Mutations in a nanobody designed against an archaeal Hsp20 protein

The target is an Hsp20/alpha crystallin family protein from a Nitrososphaerales archaeon: MGEDETIETIKEIGKRIERLAKDPLESSTFFEFLYDAEKKELVPLTHIHETYDELIVKFDLPCVRREDIDIKCTDEILTIKARMTKGCRLTPFHSSKELEFERYRKSIRLPVLVDTDNAVATFKNGVLEIRLPKRSHGSEVKME

The starting binder is a nanobody (VHH): EVQLVESGGGLVQAGGSLRLSCVASGIISDDNIMAWYRQPPGNERDWVATIQGERTAYADSVKGRFTVSRDNAKNTLYLQMNSLEPEDTATYYCWDYDYQIWGQGTLVTVSS

The predicted pose of the binder on its target:
Amino acid sequence: MGEDETIETIKEIGKRIERLAKDPLESSTFFEFLYDAEKKELVPLTHIHETYDELIVKFDLPCVRREDIDIKCTDEILTIKARMTKGCRLTPFHSSKELEFERYRKSIRLPVLVDTDNAVATFKNGVLEIRLPKRSHGSEVKME
Amino acid sequence: EVQLVESGGGLVQAGGSLRLSCVASGIISDDNIMAWYRQPPGNERDWVATIQGERTAYADSVKGRFTVSRDNAKNTLYLQMNSLEPEDTATYYCWDYDYQIWGQGTLVTVSS
């Protein structure tokens, strides 16, 4: 792991921030919603897709190893945390400032109730995909 | 599938006010990062305002004149635009970062 690679990644994040002023994520003020300097945490690119049967949530987590991902899900809230691998060359954002970050973090209040017992997570090519079956209405009522 | 639909645009004289609405077809959490953008004629799309929960932020060009807000019961995002100037003429778009979706836009024309 080289310090030059880490510095280069941080510079790329700052360049992305500067470009936000010309597209959806280019505002420097908007960056405050994506980066917590005190905790050194970054909000990953997130995509929520709802099908008839499932809620599918994807996180773009470059420079993350599968074993460094922590996923917690209730029937209402999905939270992920993922520590970044040191020495990885990462360009998720362009940087005009040297920024320090150590992990991704995102919490999502789910738009529908989900069945966490049957949730499935996969991590492939830097993308964490979590498939959450929607909770069915009604349950069998047993006599006791 | 969640969809966003803007409304409230129109023709207004300089100094006037408009309130734009963005109605979501499904429930969107107030923890979602949502924003207003605008595209002036012949120009690129510019950021206007962002809201997440109680946090808000504004572009320098609209600070003090525009207010973004949300009504969770109505699943609606608002942009209150006061003291409008001809330079505010644009198509205004609602955007949800978490879903990566845009509305179709609503046109605001400010005449001098």
């Amino acid at each position: 792991m080289g310090e030059d690679e880490t510095i280069e990644t941080i510079k790329e994040i700052g360049k992305r921030i500067e470009r936000l002023a010309k597209d959806p994520l280019e505002s420097s003020t908007f960056f405050e919603f994506l980066y917590d300097a005190e905790k050194k945490e970054l909000v990953p690119l997130t995509h929520i897709h709802e099908t008839y049967d499932e809620l599918i949530v994807k996180f773009d987590l470059p420079c993350v190893r599968r074993e460094d991902i922590d996923i917690k899900c209730t029937d209402e809230i999905l939270t992920i945390k993922a520590r970044m691998t040191k020495g990885c060359r990462l360009t998720p954002f362009h940087s005009s400032k040297e920024l320090e970050f150590e992990r991704y973090r995102k919490s999502i209040r789910l738009p529908v109730l989900v069945d966490t017992d049957n949730a499935v997570a996969t991590f492939k090519n830097g993308v964490l995909e979590i498939r959450l079956p929607k909770r069915s209405h009604g349950s069998e009522v047993k006599m006791e | 599938e969640v969809q966003l639909v803007e409304s409230g645009g129109g023709l207004v004289q300089a100094g006037g006010s408009l309130r734009l609405s963005c109605v979501a077809s499904g429930i969107i959490s107030d923890d979602n990062i949502m924003a207003w953008y605008r595209q002036p004629p012949g120009n690129e799309r510019d950021w206007v305002a962002t809201i997440q929960g109680e946090r808000t932020a504004y572009a320098d060009s609209v600070k003090g004149r525009f207010t973004v807000s949300r009504d969770n019961a109505k699943n609606t995002l608002y942009l209150q635009m006061n003291s409008l100037e001809p330079e505010d003429t644009a198509t205004y778009y609602c955007w949800d970062y978490d879903y990566q979706i845009w509305g179709q836009g609503t046109l605001v024309t400010v005449s001098s």

The site on the target has two main parts. A helical stretch presents the hydrophobic Phe30, Phe33 and Leu34 alongside Glu32. A region of strands and loops, from Val43 to Glu50 and from Lys106 to Pro111, mixes hydrophobic side chains with the positively charged Lys106 and Arg109. Residues are numbered sequentially along each chain, not by an antibody scheme. All structures and changes in binding described here are computed, not measured in the laboratory.

In round 1, the CDR3 mutation Tyr99Ser ranks about level with the starting design, which remains the running best. Tyr99 rests against the target's Ile48, whereas serine finds no lasting partner. The binder shifts: its Ile28 meets the target's Ile48 and Pro111, and its Tyr97 moves a hydrogen bond along the target backbone from Pro44 to Val43. The new packing may make up for the missing ring.

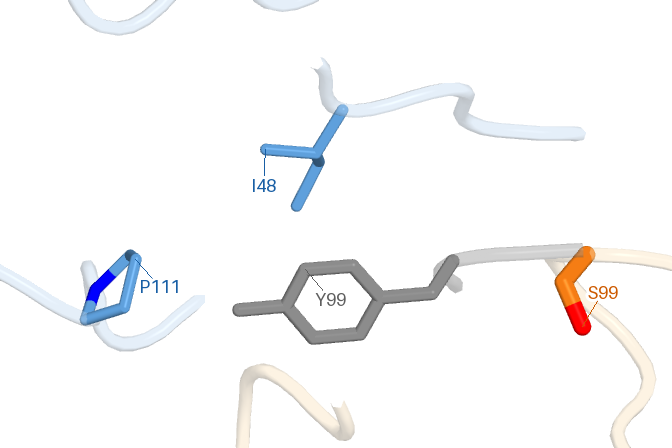
Tyr99Ser is shown with target Ile48 and Pro111, the old side chain in gray, the new one in orange and the target residues in blue. The close-ups each come from a single predicted structure, whose polar contacts are dashed; the description keeps to bonds found in a majority of the models.

Round 2 tries Ser29Asp in CDR1, which comes out ahead in the prediction. Serine simply lies against the target's Arg109, while aspartate forms a salt bridge with it. Placing a negative charge beside the positive guanidinium group probably accounts for the gain. Asp29 is carried forward.

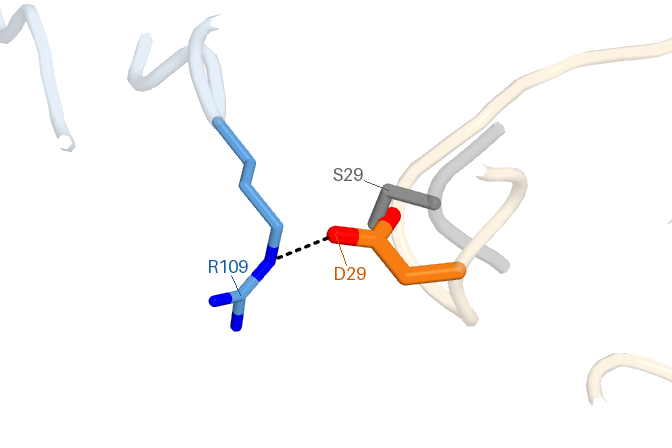
Ser29Asp is shown with target Arg109, the earlier binder superimposed on the new pose.

Thr50Ser, in round 3, ranks worse than the running best and is dropped. Either residue at this CDR2 position touches the target's Phe30 and Phe33, but serine lacks a methyl group and may fit the rings less snugly. The variant also loses the salt bridge from binder Asp29 to target Arg109, so the cost may not be purely local.

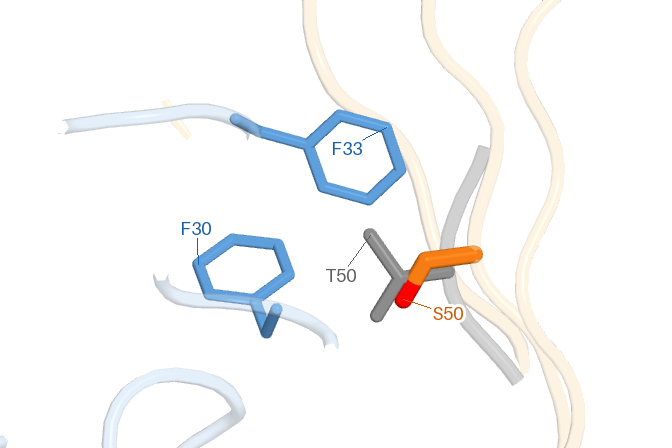
Thr50Ser is shown beside target Phe30 and Phe33.

Round 4 introduces Asn32Tyr in CDR1, which is predicted to stabilize the complex and joins the running best. Asparagine has no consistent contact with the target. Tyrosine reaches the target's Ile48 and Ile108 and hydrogen bonds to the backbone of Arg109. A ring tipped with a hydroxyl seems well suited to a place where hydrophobic side chains lie beside accessible backbone. The gain comes despite lost packing between binder Ile33 and target Phe33, and between binder Asp98 and target Ile48.

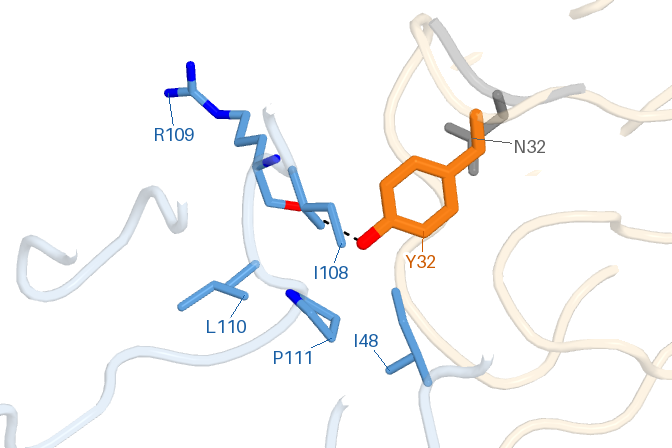
Asn32Tyr is shown among target Ile48, Ile108, Arg109, Leu110 and Pro111.

In round 5, Ala35Tyr leaves the ranking essentially unchanged and is not kept. Neither side chain at this CDR1 position holds a contact with the target. Elsewhere, binder Asp31 gains contacts with target Ile108 and the Arg109 backbone, and binder Ile33 returns to target Phe33, while binder Thr50 leaves target Phe30. These rearrangements bring no evident net benefit.

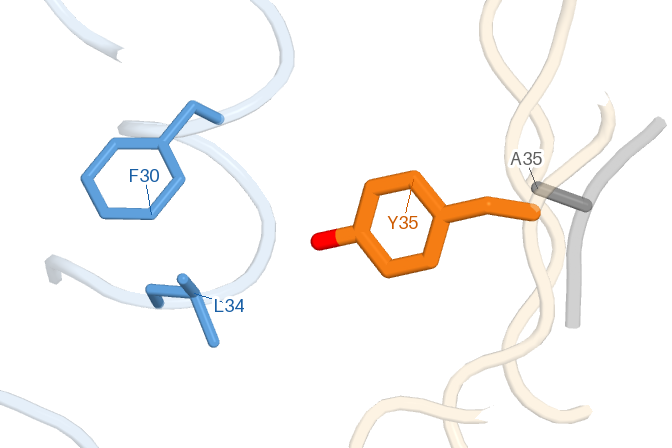
Ala35Tyr is shown with target Phe30 and Leu34.

Round 6 tests Tyr99Glu, which is far less likely to bind, by the model, and is discarded. Tyrosine covers the target's Ile48, but with glutamate the binder cannot be placed reliably, so there are no new contacts to compare. Serine was tolerated here in the starting design, which suggests that the trouble lies more in the added charge than in the lost ring. A carboxylate would sit near a hydrophobic target residue and next to the binder's own Asp98.

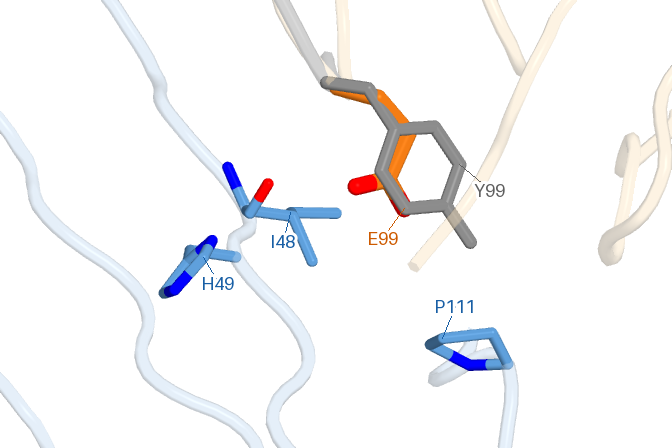
Tyr99Glu is overlaid on the earlier design's pose, with target Ile48, His49 and Pro111.

Asp98Ala, the CDR3 mutation of round 7, ranks far worse and is set aside. Asp98 makes a salt bridge with the target's Lys106 and a hydrogen bond from its own backbone to that of target Ile48. The alanine variant has no dependable modelled arrangement. Alanine could in principle keep the backbone bond, so the missing carboxylate is the likelier cause.

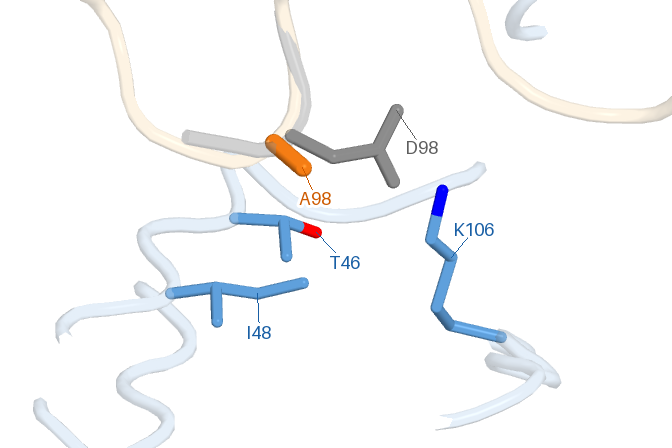
Asp98Ala is overlaid on the earlier design's pose, with target Thr46, Ile48 and Lys106.

In round 8, Asp98Val comes out far behind in the prediction, and the running best keeps its aspartate. Valine generally suits strand-like backbone and might complement the target's nearby isoleucines, but it cannot pair with the charge of target Lys106. The model finds no convincing complex, suggesting that hydrophobic bulk is no substitute for the salt bridge.

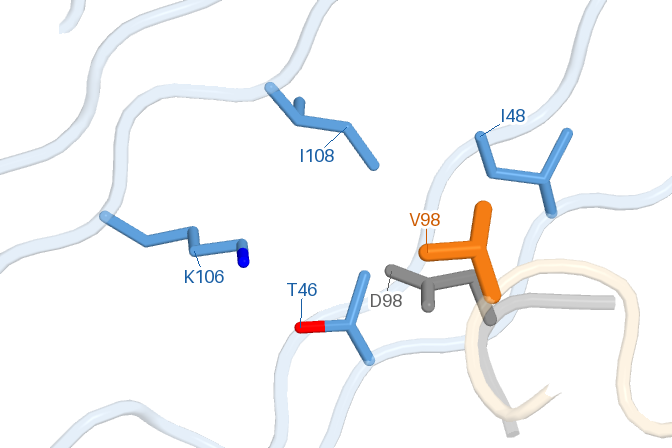
Asp98Val is shown with target Thr46, Ile48, Lys106 and Ile108.

Round 9 makes the CDR2 mutation Arg55Lys, with no appreciable change in rank. Both side chains hydrogen bond to the backbone of the target's Glu32 and lie along Phe33, and lysine also leans on Glu32. Either long, positively charged residue appears able to do this job. Arg55 stays.

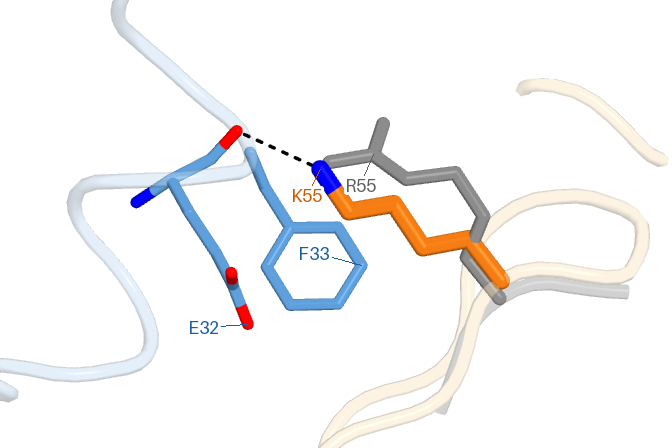
Arg55Lys is shown beside target Glu32 and Phe33.

Tyr97Asp, in round 10, is predicted to destabilize the complex greatly and is rejected. This CDR3 tyrosine sits against the target's Leu34 and Leu45 and hydrogen bonds to the backbone of Pro44. With aspartate, the binder's position becomes uncertain. Plausibly, a short, charged side chain both leaves the leucines uncovered and is costly to bury beside them.

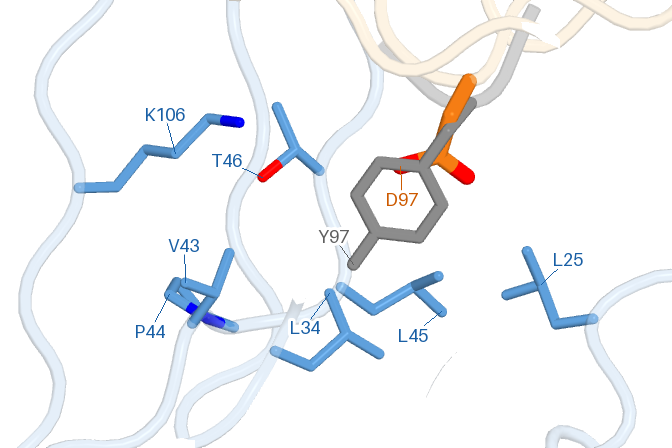
Tyr97Asp is overlaid on the earlier design's pose, with target residues including Leu34, Pro44 and Leu45.

Round 11 tries Tyr97Val, which ranks worse and is not retained. Valine touches the target's Phe30 but gives up tyrosine's contacts with Leu34, Leu45 and Pro44. The binder's Asp31 and Asp98 pick up packing against target Ile108. Staying hydrophobic seems less harmful than adding a charge, but valine is probably too short to fill the space of the ring.

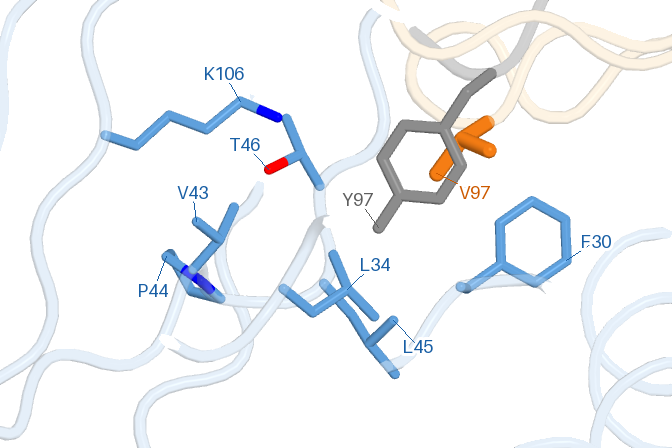
Tyr97Val is shown with target residues including Phe30, Leu34, Pro44 and Leu45.

In round 12, Ala57Asn ties approximately with the running best, so alanine remains in CDR2. Asparagine preserves alanine's contact with the target's Phe33 and adds a hydrogen bond to Glu32. That bond may do little more than replace those both groups would otherwise make with water.

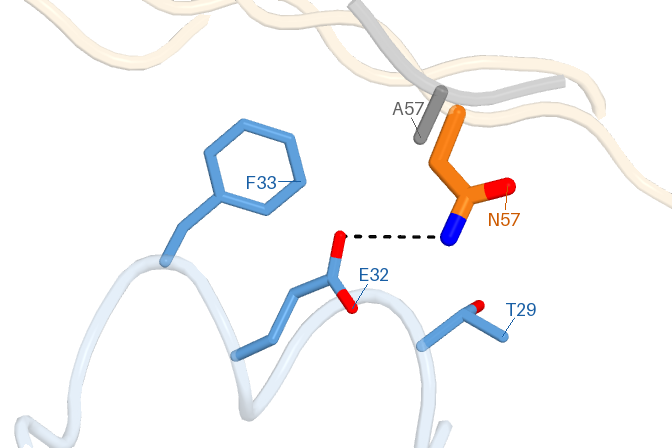
Ala57Asn is shown with target Thr29, Glu32 and Phe33.

Round 13 introduces Asp98Tyr, which the model rates far less likely to bind, and it is dropped. No trustworthy pose replaces the one in which aspartate pairs with the target's Lys106 and the Ile48 backbone. Tyrosine offers a large surface and a hydroxyl but, like alanine and valine, no negative charge, which again points to the salt bridge.

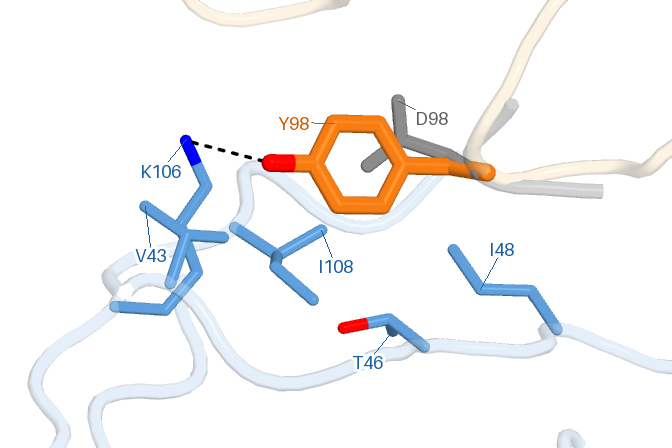
Asp98Tyr is shown among target Val43, Thr46, Ile48, Lys106 and Ile108.

Tyr97Phe, in round 14, ranks better and becomes part of the running best. Removing the hydroxyl sacrifices the hydrogen bond to the target's Pro44 backbone, but the ring keeps Leu34 and Leu45 and now also meets Val43. Taken with the aspartate and valine results, this suggests that the position needs a large nonpolar ring, and that the hydroxyl costs more to bury than its bond returns.

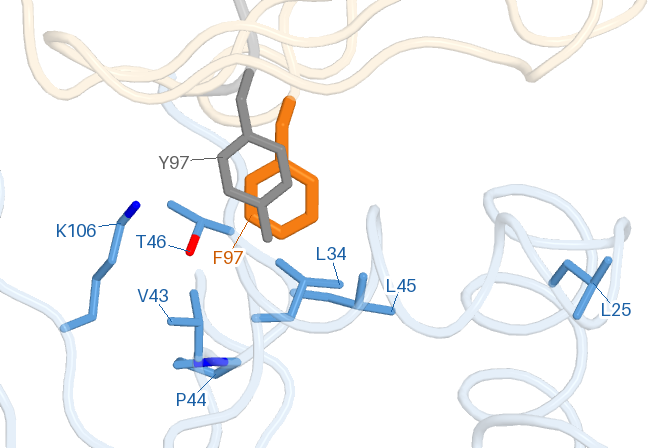
Tyr97Phe is shown with target residues including Leu34, Val43, Pro44 and Leu45.

In round 15, Tyr32Pro falls behind in the prediction, and Tyr32 is kept. Proline holds none of tyrosine's contacts with the target's Ile48, Ile108 and Arg109. Binder Asp29 also parts from target Arg109, and binder Glu1 loses its hydrogen bond to target His49. New contacts form, including a salt bridge from binder Asp30 to target Arg109, but they do not restore the rank. Besides removing the ring, proline may reshape CDR1 by restricting its backbone.

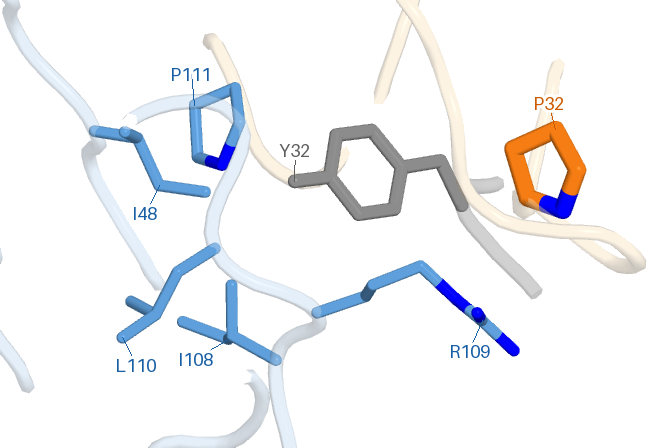
Tyr32Pro is shown with target Ile48, Ile108, Arg109, Leu110 and Pro111.

Round 16 tests Gln100Asn in CDR3, which ranks about the same and is not adopted. Glutamine lies against the target's His47 and hydrogen bonds to the backbone of Thr46. Asparagine, shorter by a methylene group, keeps only the His47 contact, so the hydrogen bond appears to contribute little.

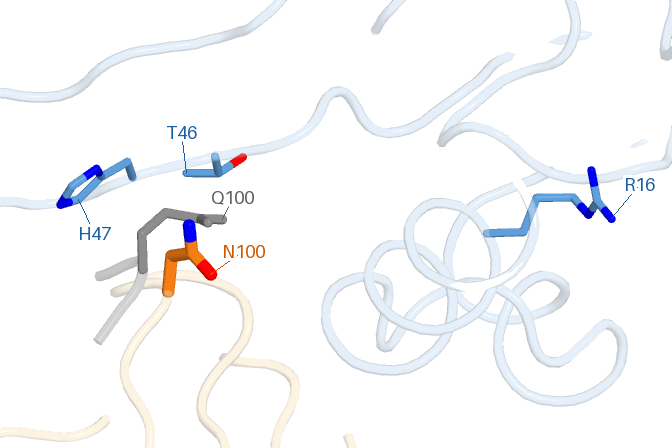
Gln100Asn is shown with target Arg16, Thr46 and His47.

Tyr58Phe, in round 17, makes no clear difference to the prediction, and the running best is unchanged. Neither ring at this CDR2 position engages the target in a sustained way, so there is presumably little at the interface for the hydroxyl to affect.

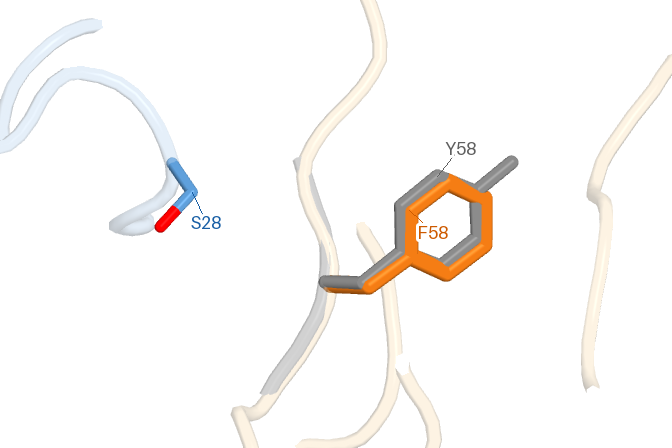
Tyr58Phe is shown with target Ser28, the earlier binder superimposed on the new pose.

In round 18, Asp98Gly ranks far worse and is discarded. Glycine has no side chain to replace aspartate's salt bridge with the target's Lys106, and its flexibility may also loosen the backbone pairing with Ile48. The model settles on no reliable complex. What glycine shares with the other replacements at this position, whatever their size, is the absence of the carboxylate.

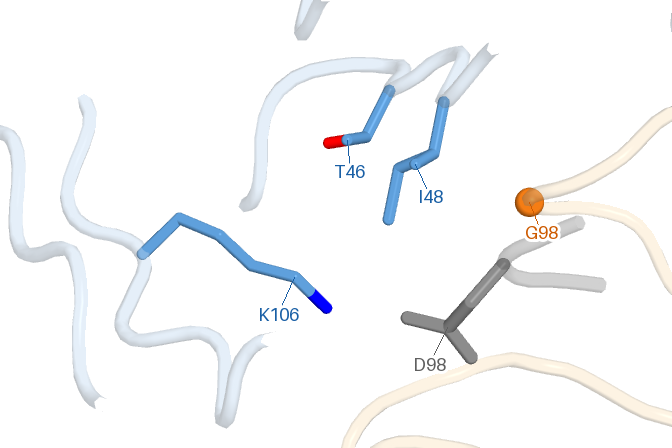
Asp98Gly is shown with target Thr46, Ile48 and Lys106.

The best design overall is Ser29Asp + Asn32Tyr + Tyr97Phe, which ranks far better than the start and has a confidently predicted interface. Its sequence is: EVQLVESGGGLVQAGGSLRLSCVASGIIDDDYIMAWYRQPPGNERDWVATIQGERTAYADSVKGRFTVSRDNAKNTLYLQMNSLEPEDTATYYCWDFDYQIWGQGTLVTVSS

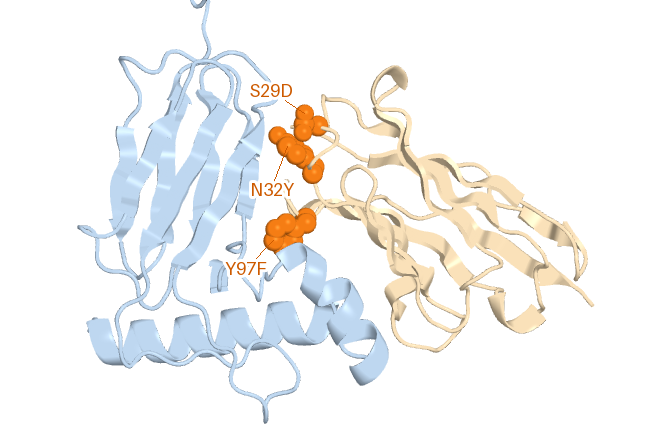
The whole final complex is shown with the target in pale blue, the binder in pale orange and the side chains that differ from the start as orange spheres.

Against this target, the predictions favor acidic residues facing the positive charges and aromatic rings on the hydrophobic patches. The binder's Asp98 tolerates none of the replacements tried, and pairs with both the target's Lys106 and the Ile48 backbone. Binder Asp29 adds a salt bridge to target Arg109. Binder position 97 does best with phenylalanine against the target's Leu34, Val43 and Leu45, while position 32 does best with tyrosine, which spans the target's Ile48 and Ile108 and bonds to the Arg109 backbone. The target's Phe30 and Phe33 are covered by the binder's Trp47, Thr50, Gln52, Arg55, Ala57 and Trp95, with threonine preferred to serine at position 50.

The predictions argue against removing the carboxylate at binder position 98, placing an acidic residue at 97 or 99, trading the ring at 97 for a small side chain, or putting proline at 32. They are indifferent to the mutations tried at binder positions 35, 55, 57, 58 and 100. Overall, they favor matched charges and well-fitted hydrophobic packing over the mere addition of a hydrogen bond.